Scientist: How does an antibody grip a patch of strands and loops where carboxylates, which need polar partners, sit beside greasy side chains that favor burial? The target is a DUF6504 domain-containing protein from Candidatus Hakubella thermalkaliphila.

Target sequence: MGVALDLRRFVMGELIAENIEVTFEQRIGGKLPLAFRWRGEGYEIQKVLEVWEEHGLGKAPLRRPHWWQRRHRVHYIVKLEDGETYEIYWDRGSKKKDWTLLKRI

Starting antibody Fv: VH: EVQLVESGGGLVQPGGSLRLSCAASGFTFGYYSMSWVRQAPGKGLEWVANIEKNSNKIYYLDSLKGRFTISRDNAKNSLYLQMNSLRAEDTAVYYCARPHIYNPNRLGPWGQGTLVTVSS VL: DIQMTQSPSSLSASVGDRVTITCRASQGDSDNFAWYQQKPGKAPKLLLYAASTLQSGVPSRFSGSGSGTDFTLTISSLQPEDFATYYCQQGSGGIITFGQGTKVEIK

This is the structural model for those sequences.
Amino acid sequence: MGVALDLRRFVMGELIAENIEVTFEQRIGGKLPLAFRWRGEGYEIQKVLEVWEEHGLGKAPLRRPHWWQRRHRVHYIVKLEDGETYEIYWDRGSKKKDWTLLKRI
Amino acid sequence: EVQLVESGGGLVQPGGSLRLSCAASGFTFGYYSMSWVRQAPGKGLEWVANIEKNSNKIYYLDSLKGRFTISRDNAKNSLYLQMNSLRAEDTAVYYCARPHIYNPNRLGPWGQGTLVTVSS
Amino acid sequence: DIQMTQSPSSLSASVGDRVTITCRASQGDSDNFAWYQQKPGKAPKLLLYAASTLQSGVPSRFSGSGSGTDFTLTISSLQPEDFATYYCQQGSGGIITFGQGTKVEIK
Repeated sequence: MGVALDLRRFVMGELIAENIEVTFEQRIGGKLPLAFRWRGEGYEIQKVLEVWEEHGLGKAPLRRPHWWQRRHRVHYIVKLEDGETYEIYWDRGSKKKDWTLLKRI
Repeated sequence: EVQLVESGGGLVQPGGSLRLSCAASGFTFGYYSMSWVRQAPGKGLEWVANIEKNSNKIYYLDSLKGRFTISRDNAKNSLYLQMNSLRAEDTAVYYCARPHIYNPNRLGPWGQGTLVTVSS
Repeated sequence: DIQMTQSPSSLSASVGDRVTITCRASQGDSDNFAWYQQKPGKAPKLLLYAASTLQSGVPSRFSGSGSGTDFTLTISSLQPEDFATYYCQQGSGGIITFGQGTKVEIK
């Protein structure tokens, strides 16, 4: 009992920041994630709770950043089949289909 | 929220035919495999058939090949089972079930089932 | 083809009892092995998959174990809502095989 729960984890969520492979439906204006693989295991997404876009510049600034150097991410808050809630994103400005599982909420 | 609703069951004479339907809602139907599972009265579960999301792979219980045809219409969010040359042993409740997107033997959710009775 | 044999075919138990159901597969594959619960007049419900992984929303009194060809489902303290029929199941080569079922009845 003696383990005081780490309140930082409760307030900030659990950071993961790992690449994932996402199955998604392509829609006009975006992607609807349906499921993903994480650490070799596959998980269905039960529901997408929130979606938003993040705009910003990368960490290695240029004097005049070109349009493809700007960070443009689409974030999703998803409820997985394990009953837990996660934040995932993909980089809209990248030509790769790189998705990240950012954190457990 | 996810719903599967079977229909088309009823009484049919041996040698007859029936077509079962399963109406799906609450999920992106075209991205999932779909299965039929049946259960004779008082008996255990028996898997019937599976169809992959784009209809390119179809699997049947061997004893049913040639008599039963599974199909789907993704535009209508519907799964079908055409049953021909029906026999008394085909009497069962027929369930529509959705496999997990990554593991086709993890079945669920299920429909309520529709009863098929093959009797003279 | 895979043969699935459950034991026992039925059993009687009291609330609070520990219940163990076994399933023998002619060719085992724990990654594709599952347990289902079915109550009369209802569709089956997935309890465990990959032999031992609990489906979300299933009470922790249910557990599964096994490797190779021998698999078990254990209910650590039977509750009134657990009186049902239980099925093992394995997938292989695109086909699915269920065991014959085990009916758990009130003593």

Colleague: Every structure and binding outcome here is computed, and none is measured. Numbering runs sequentially along each chain, with H: marking the heavy chain, L: the light chain, and no prefix the target.

At the start, H:Thr28 and H:Tyr31 lie against Glu25 and Leu34. In CDR-H3, H:Arg98 forms a salt bridge with Glu44 and H:Arg106 with Glu81, while H:His100, H:Ile101 and H:Tyr102 add packing and hydrogen bonds. L:Ser56 meets the loop carrying Glu81 and Asp82.

Scientist: What does tryptophan in place of H:Tyr32, in CDR-H1, do to affinity?

Colleague: It raises predicted affinity, and this variant becomes the running best. The tyrosine only grazes Glu44, whereas tryptophan packs against both Leu34 and Glu44 and hydrogen-bonds to the latter. A broad ring with an NH donor plausibly suits this meeting of grease and charge. L:Ser56 also gains a hydrogen bond to the Asp82 backbone.

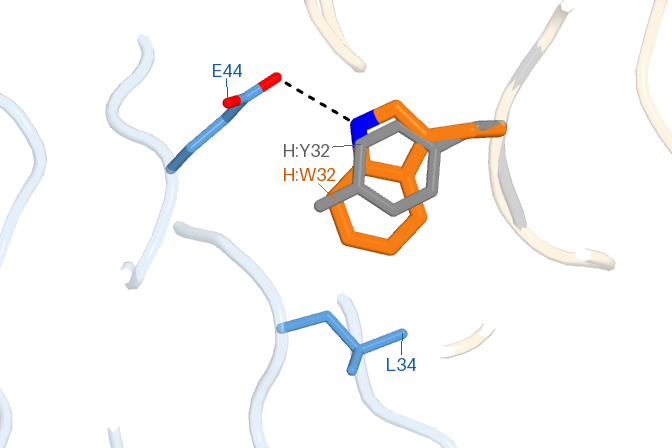
Tryptophan in place of H:Tyr32, with the old side chain gray, the new one orange, and target residues Leu34 and Glu44 blue. The close-ups each come from a single predicted structure, whose polar contacts are dashed; the text goes by what most predictions agree on, which may be fewer bonds.

Scientist: What is the expected outcome of isoleucine in place of H:Tyr31 together with asparagine in place of H:Tyr102?

Colleague: Binding is likely far weaker than for the running best, and no reliable pose emerges. H:Tyr31 normally rests on Glu25 and Leu34. H:Tyr102 hydrogen-bonds to Thr23 and the backbone of Ala35 and Phe36, and packs against Ala35, Phe36, Arg37 and Gly42. Both rings go at once, so I can't divide the blame.

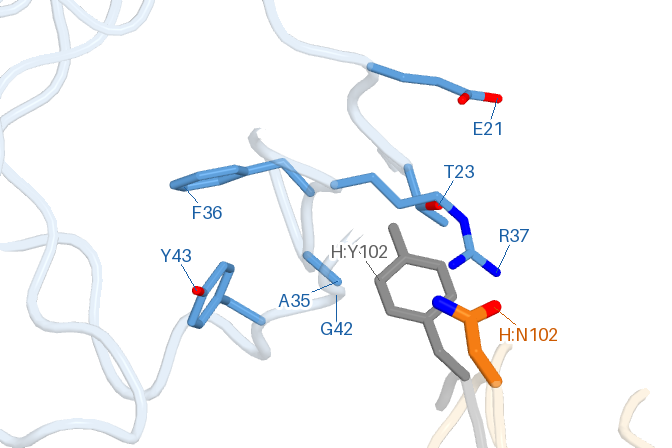
Asparagine in place of H:Tyr102, laid onto the earlier design's pose near Thr23, Ala35, Phe36 and Arg37.

Scientist: Which way does serine in place of H:Thr28, in CDR-H1, shift affinity?

Colleague: Upward, by prediction, so it joins H:Trp32 in the running best. Serine keeps the hydrogen bond to Glu25 and the contact with Leu34, but no longer packs against Glu25. Losing the methyl may let the hydroxyl settle more comfortably, though the contacts alone don't explain the gain.

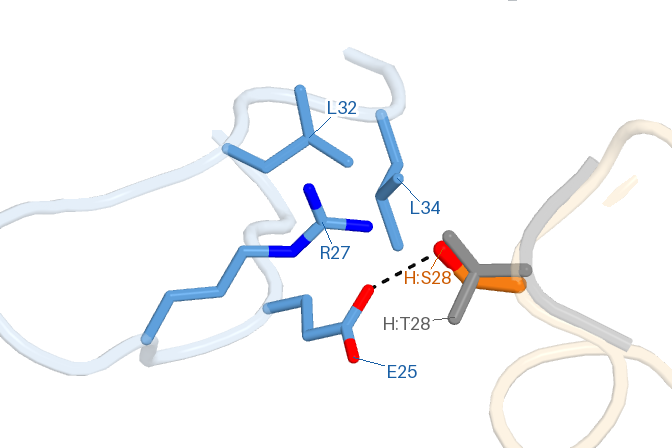
Serine in place of H:Thr28, beside Glu25, Arg27, Leu32 and Leu34.

Scientist: How does alanine in place of L:Ser56, in CDR-L2, fare against the running best?

Colleague: About equally in the predictions, so serine stays. Alanine still touches Asp82 but gives up the hydrogen bond to the Glu81 backbone. That bond seems to be worth little, perhaps because water can replace it.

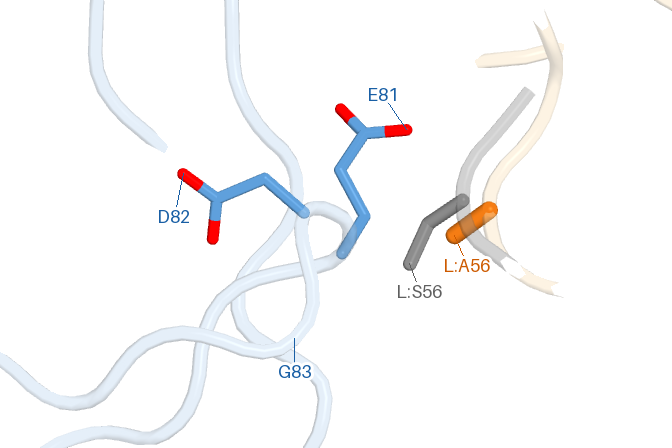
Alanine in place of L:Ser56, beside Glu81, Asp82 and Gly83.

Scientist: Would you keep or drop glutamine in place of H:Tyr102?

Colleague: Drop it, as predicted binding suffers badly. This edit alone leaves the complex without a dependable pose. An amide can form hydrogen bonds, but it presumably can't match a rigid ring that lies along Ala35, Phe36 and Arg37 while holding a hydroxyl in position.

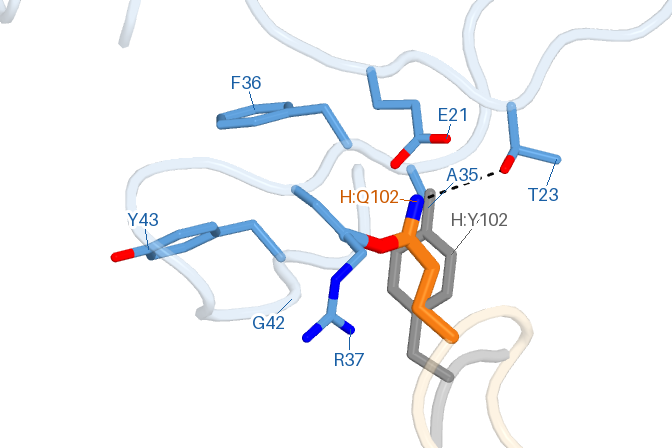
Glutamine in place of H:Tyr102, with Thr23, Ala35, Phe36, Arg37 and Gly42.

Scientist: What do isoleucine in place of H:Tyr31 and asparagine in place of H:His100 do together?

Colleague: They sharply reduce predicted affinity, and the pair is set aside. In the running best, the histidine packs against Glu44 and hydrogen-bonds to Glu81, linking two acidic residues. Shorter asparagine might not span them, and branched isoleucine might cover Glu25 and Leu34 poorly. With the pose uncertain, neither idea can be confirmed.

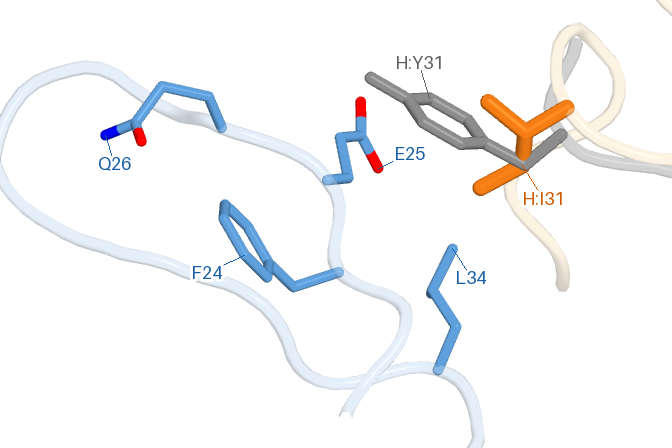
Isoleucine in place of H:Tyr31, laid onto the earlier design's pose near Phe24, Glu25, Gln26 and Leu34.

Scientist: What is expected from tryptophan in place of H:Tyr102?

Colleague: Binding is likely severely impaired, with no trustworthy placement on the target, so tyrosine remains. Aromatic character evidently isn't enough. Tryptophan is bulkier and lacks the hydroxyl, so I infer that the spot by Thr23, Ala35 and Phe36 needs tyrosine's particular shape and hydrogen bonding.

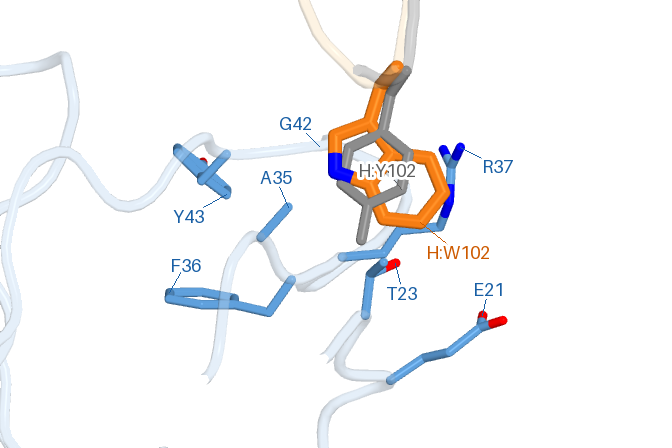
Tryptophan in place of H:Tyr102, with Thr23, Ala35, Phe36, Arg37 and Gly42.

Scientist: Which way does affinity move with histidine in place of H:Tyr31 and glutamate in place of H:Ile101?

Colleague: Steeply downward in the prediction, and neither edit is kept. The isoleucine packs against Ala35 and Glu44, and its backbone hydrogen-bonds to Glu44. Glutamate would bring like charges together there, while histidine offers Leu34 a smaller, more polar ring. Either could hurt, and there is no credible pose to consult.

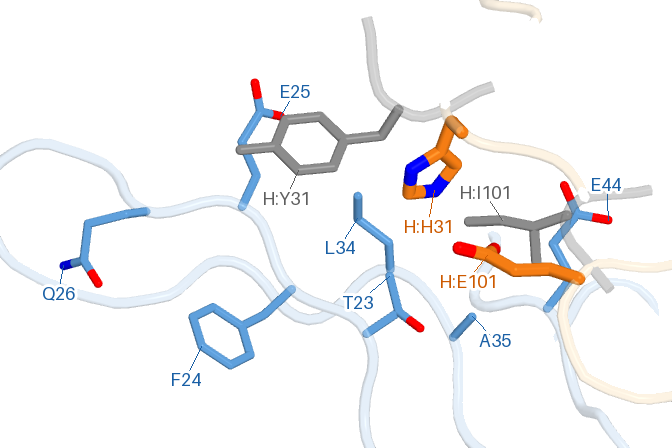
Glutamate in place of H:Ile101 and histidine in place of H:Tyr31, near Glu25, Leu34, Ala35 and Glu44.

Scientist: How does the variant with proline in place of L:Ser56 compare?

Colleague: It is predicted to fare about equally, leaving the running best unchanged. Proline trades the hydrogen bond to the Glu81 backbone for packing against Glu81, and still touches Asp82. As with alanine, the hydroxyl appears dispensable.

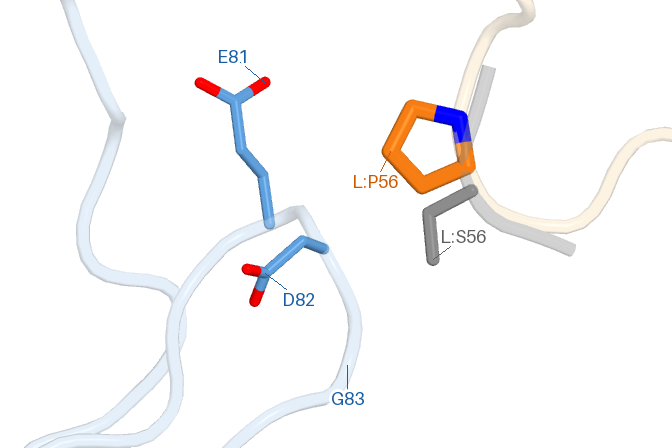
Proline in place of L:Ser56, beside Glu81, Asp82 and Gly83.

Scientist: Would you keep arginine in place of H:Trp32?

Colleague: I would drop it, because modelled binding suffers. Arginine forms a salt bridge with Glu44, where tryptophan packs, and H:Ile101 picks up contact with Leu34. But H:Tyr102 loses its hydrogen bond to the Ala35 backbone. Glu44 already has H:Arg98 as a partner in the running best, so a second positive charge may not repay the loss of the ring.

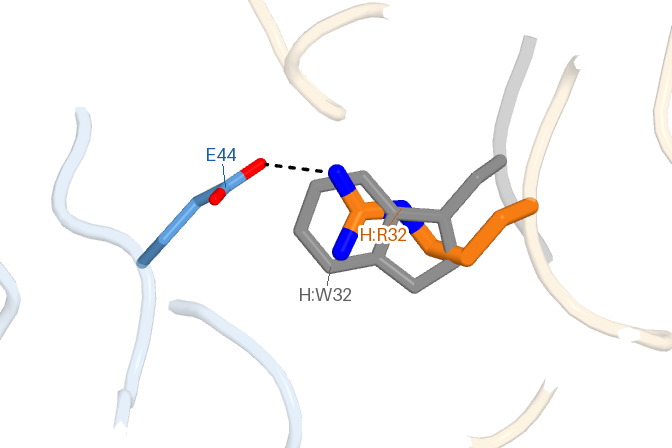
Arginine in place of H:Trp32, next to Glu44.

Scientist: What does proline in place of L:Ile95, in CDR-L3, do to affinity?

Colleague: It leaves predicted affinity about where it is, and isn't carried forward. Neither residue makes lasting contact with the target, which probably explains the indifference.

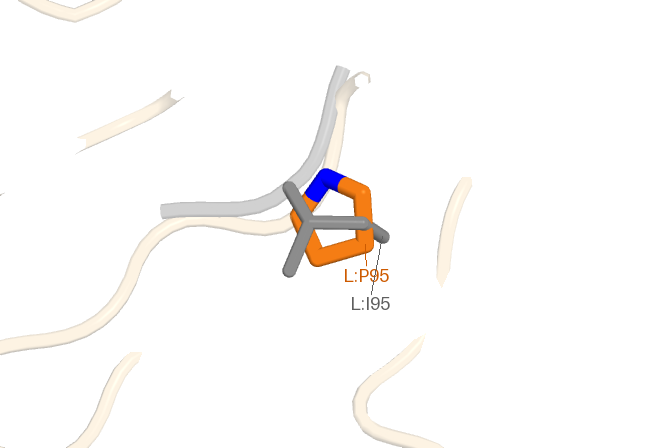
Proline in place of L:Ile95, with no target residue close enough to be drawn.

Scientist: What is the expected outcome of lysine in place of H:Ile58 along with phenylalanine in place of L:Ser56?

Colleague: Binding is likely improved, and both edits enter the running best. Phenylalanine gives up the hydrogen bond to the Glu81 backbone, keeps contact with Asp82 and reaches Gly83, where the lack of a side chain may let a ring lie close. Position H:58, in CDR-H2, has no persistent target contact before or after, although lysine's charge could favor an acidic site from a distance. Neither edit appears alone, so the credit belongs to the pair.

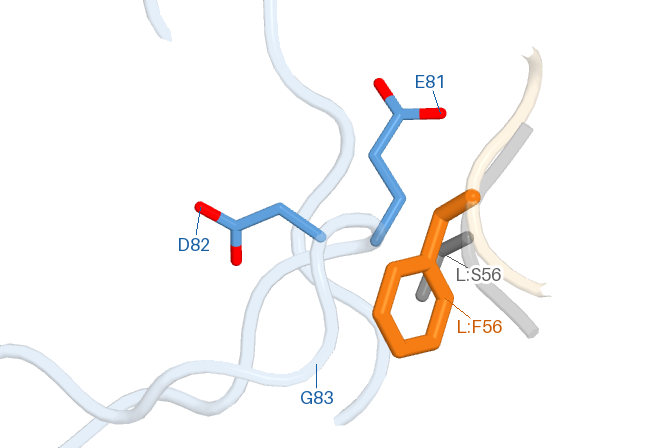
Phenylalanine in place of L:Ser56, beside Glu81, Asp82 and Gly83.

Scientist: Which way does affinity shift with histidine in place of H:Tyr31 and lysine in place of H:Ile101?

Colleague: Far downward, as computed, and the pair is rejected. No convincing pose forms, even though lysine's charge complements Glu44. With either charge at H:101 doing so poorly, the nonpolar contact with Ala35 may be what matters. But both variants also carry H:His31, which could account for both results.

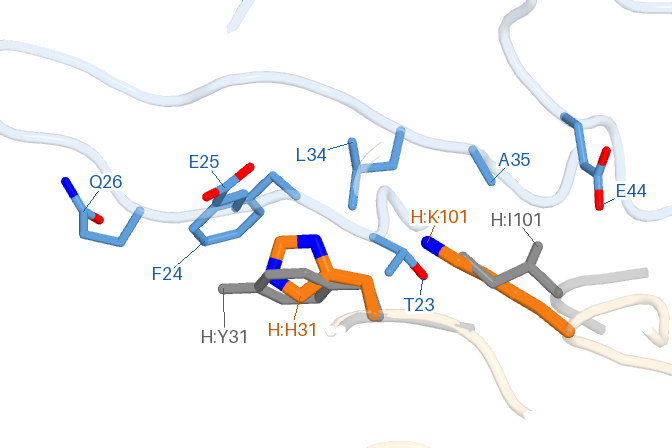
Lysine in place of H:Ile101 and histidine in place of H:Tyr31, laid onto the earlier design's pose near Glu25, Leu34, Ala35 and Glu44.

Scientist: How does isoleucine in place of H:Ser28 fare?

Colleague: Worse in the predictions, so serine stays. Isoleucine packs against Leu32 but loses both the hydrogen bond to Glu25 and the contact with Leu34. Taken with threonine, this suggests that the position favors a hydroxyl with little bulk around it.

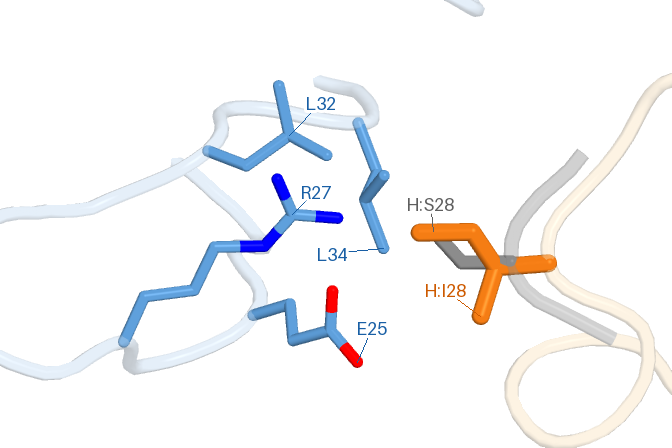
Isoleucine in place of H:Ser28, beside Glu25, Arg27, Leu32 and Leu34.

Scientist: Would you keep or drop glycine in place of H:Tyr102?

Colleague: Drop it, since expected binding falls a long way. Only a hydrogen bond from the glycine's backbone to Arg37 is seen. The ring's packing and the bonds to Thr23, Ala35 and Phe36 all vanish, which again suggests that the tyrosine side chain anchors this loop.

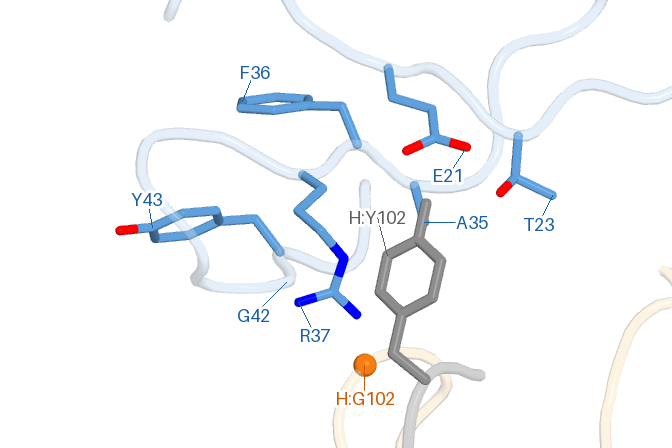
Glycine in place of H:Tyr102, with Thr23, Ala35, Phe36, Arg37 and Gly42.

Scientist: Which design comes out best overall?

Colleague: The one carrying H:Ser28, H:Trp32, H:Lys58 and L:Phe56. It is predicted to bind far better than the starting antibody, with a confidently modelled interface.

Final sequence: VH: EVQLVESGGGLVQPGGSLRLSCAASGFSFGYWSMSWVRQAPGKGLEWVANIEKNSNKKYYLDSLKGRFTISRDNAKNSLYLQMNSLRAEDTAVYYCARPHIYNPNRLGPWGQGTLVTVSS VL: DIQMTQSPSSLSASVGDRVTITCRASQGDSDNFAWYQQKPGKAPKLLLYAASTLQFGVPSRFSGSGSGTDFTLTISSLQPEDFATYYCQQGSGGIITFGQGTKVEIK

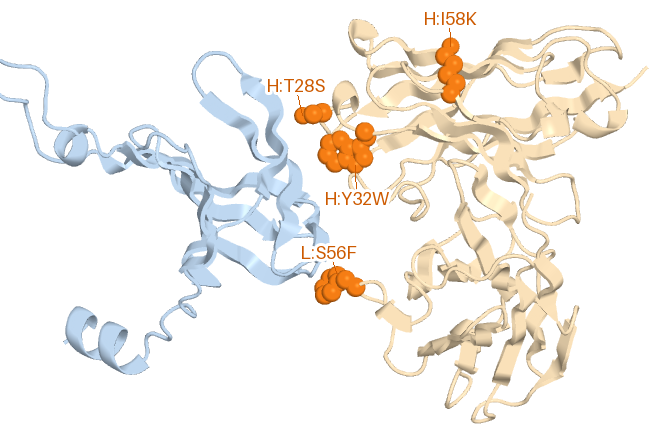
The whole final complex, with the target pale blue, the binder pale orange, and side chains that differ from the start as orange spheres.

Scientist: So what does this target want from a binder?

Colleague: The predictions favor tyrosine at H:102, packed along Ala35 to Arg37 and hydrogen-bonded to Thr23 and the strand backbone. They favor tryptophan at H:32, covering Leu34 and bonding to Glu44, and a small hydroxyl at H:28 for Glu25. H:Tyr31, H:His100 and H:Ile101 look worth preserving, though they are only ever changed in pairs. H:Arg98 and H:Arg106 supply salt bridges to Glu44 and Glu81, but are never varied. L:56 is tolerant, and phenylalanine there is favored in company with H:Lys58.

The predictions argue against replacing H:Tyr102, even with another aromatic, against greasy bulk at H:28, and against trading the H:32 ring for one more salt bridge. Acidic as this site is, they favor side chains that combine close packing with a well-placed hydrogen bond.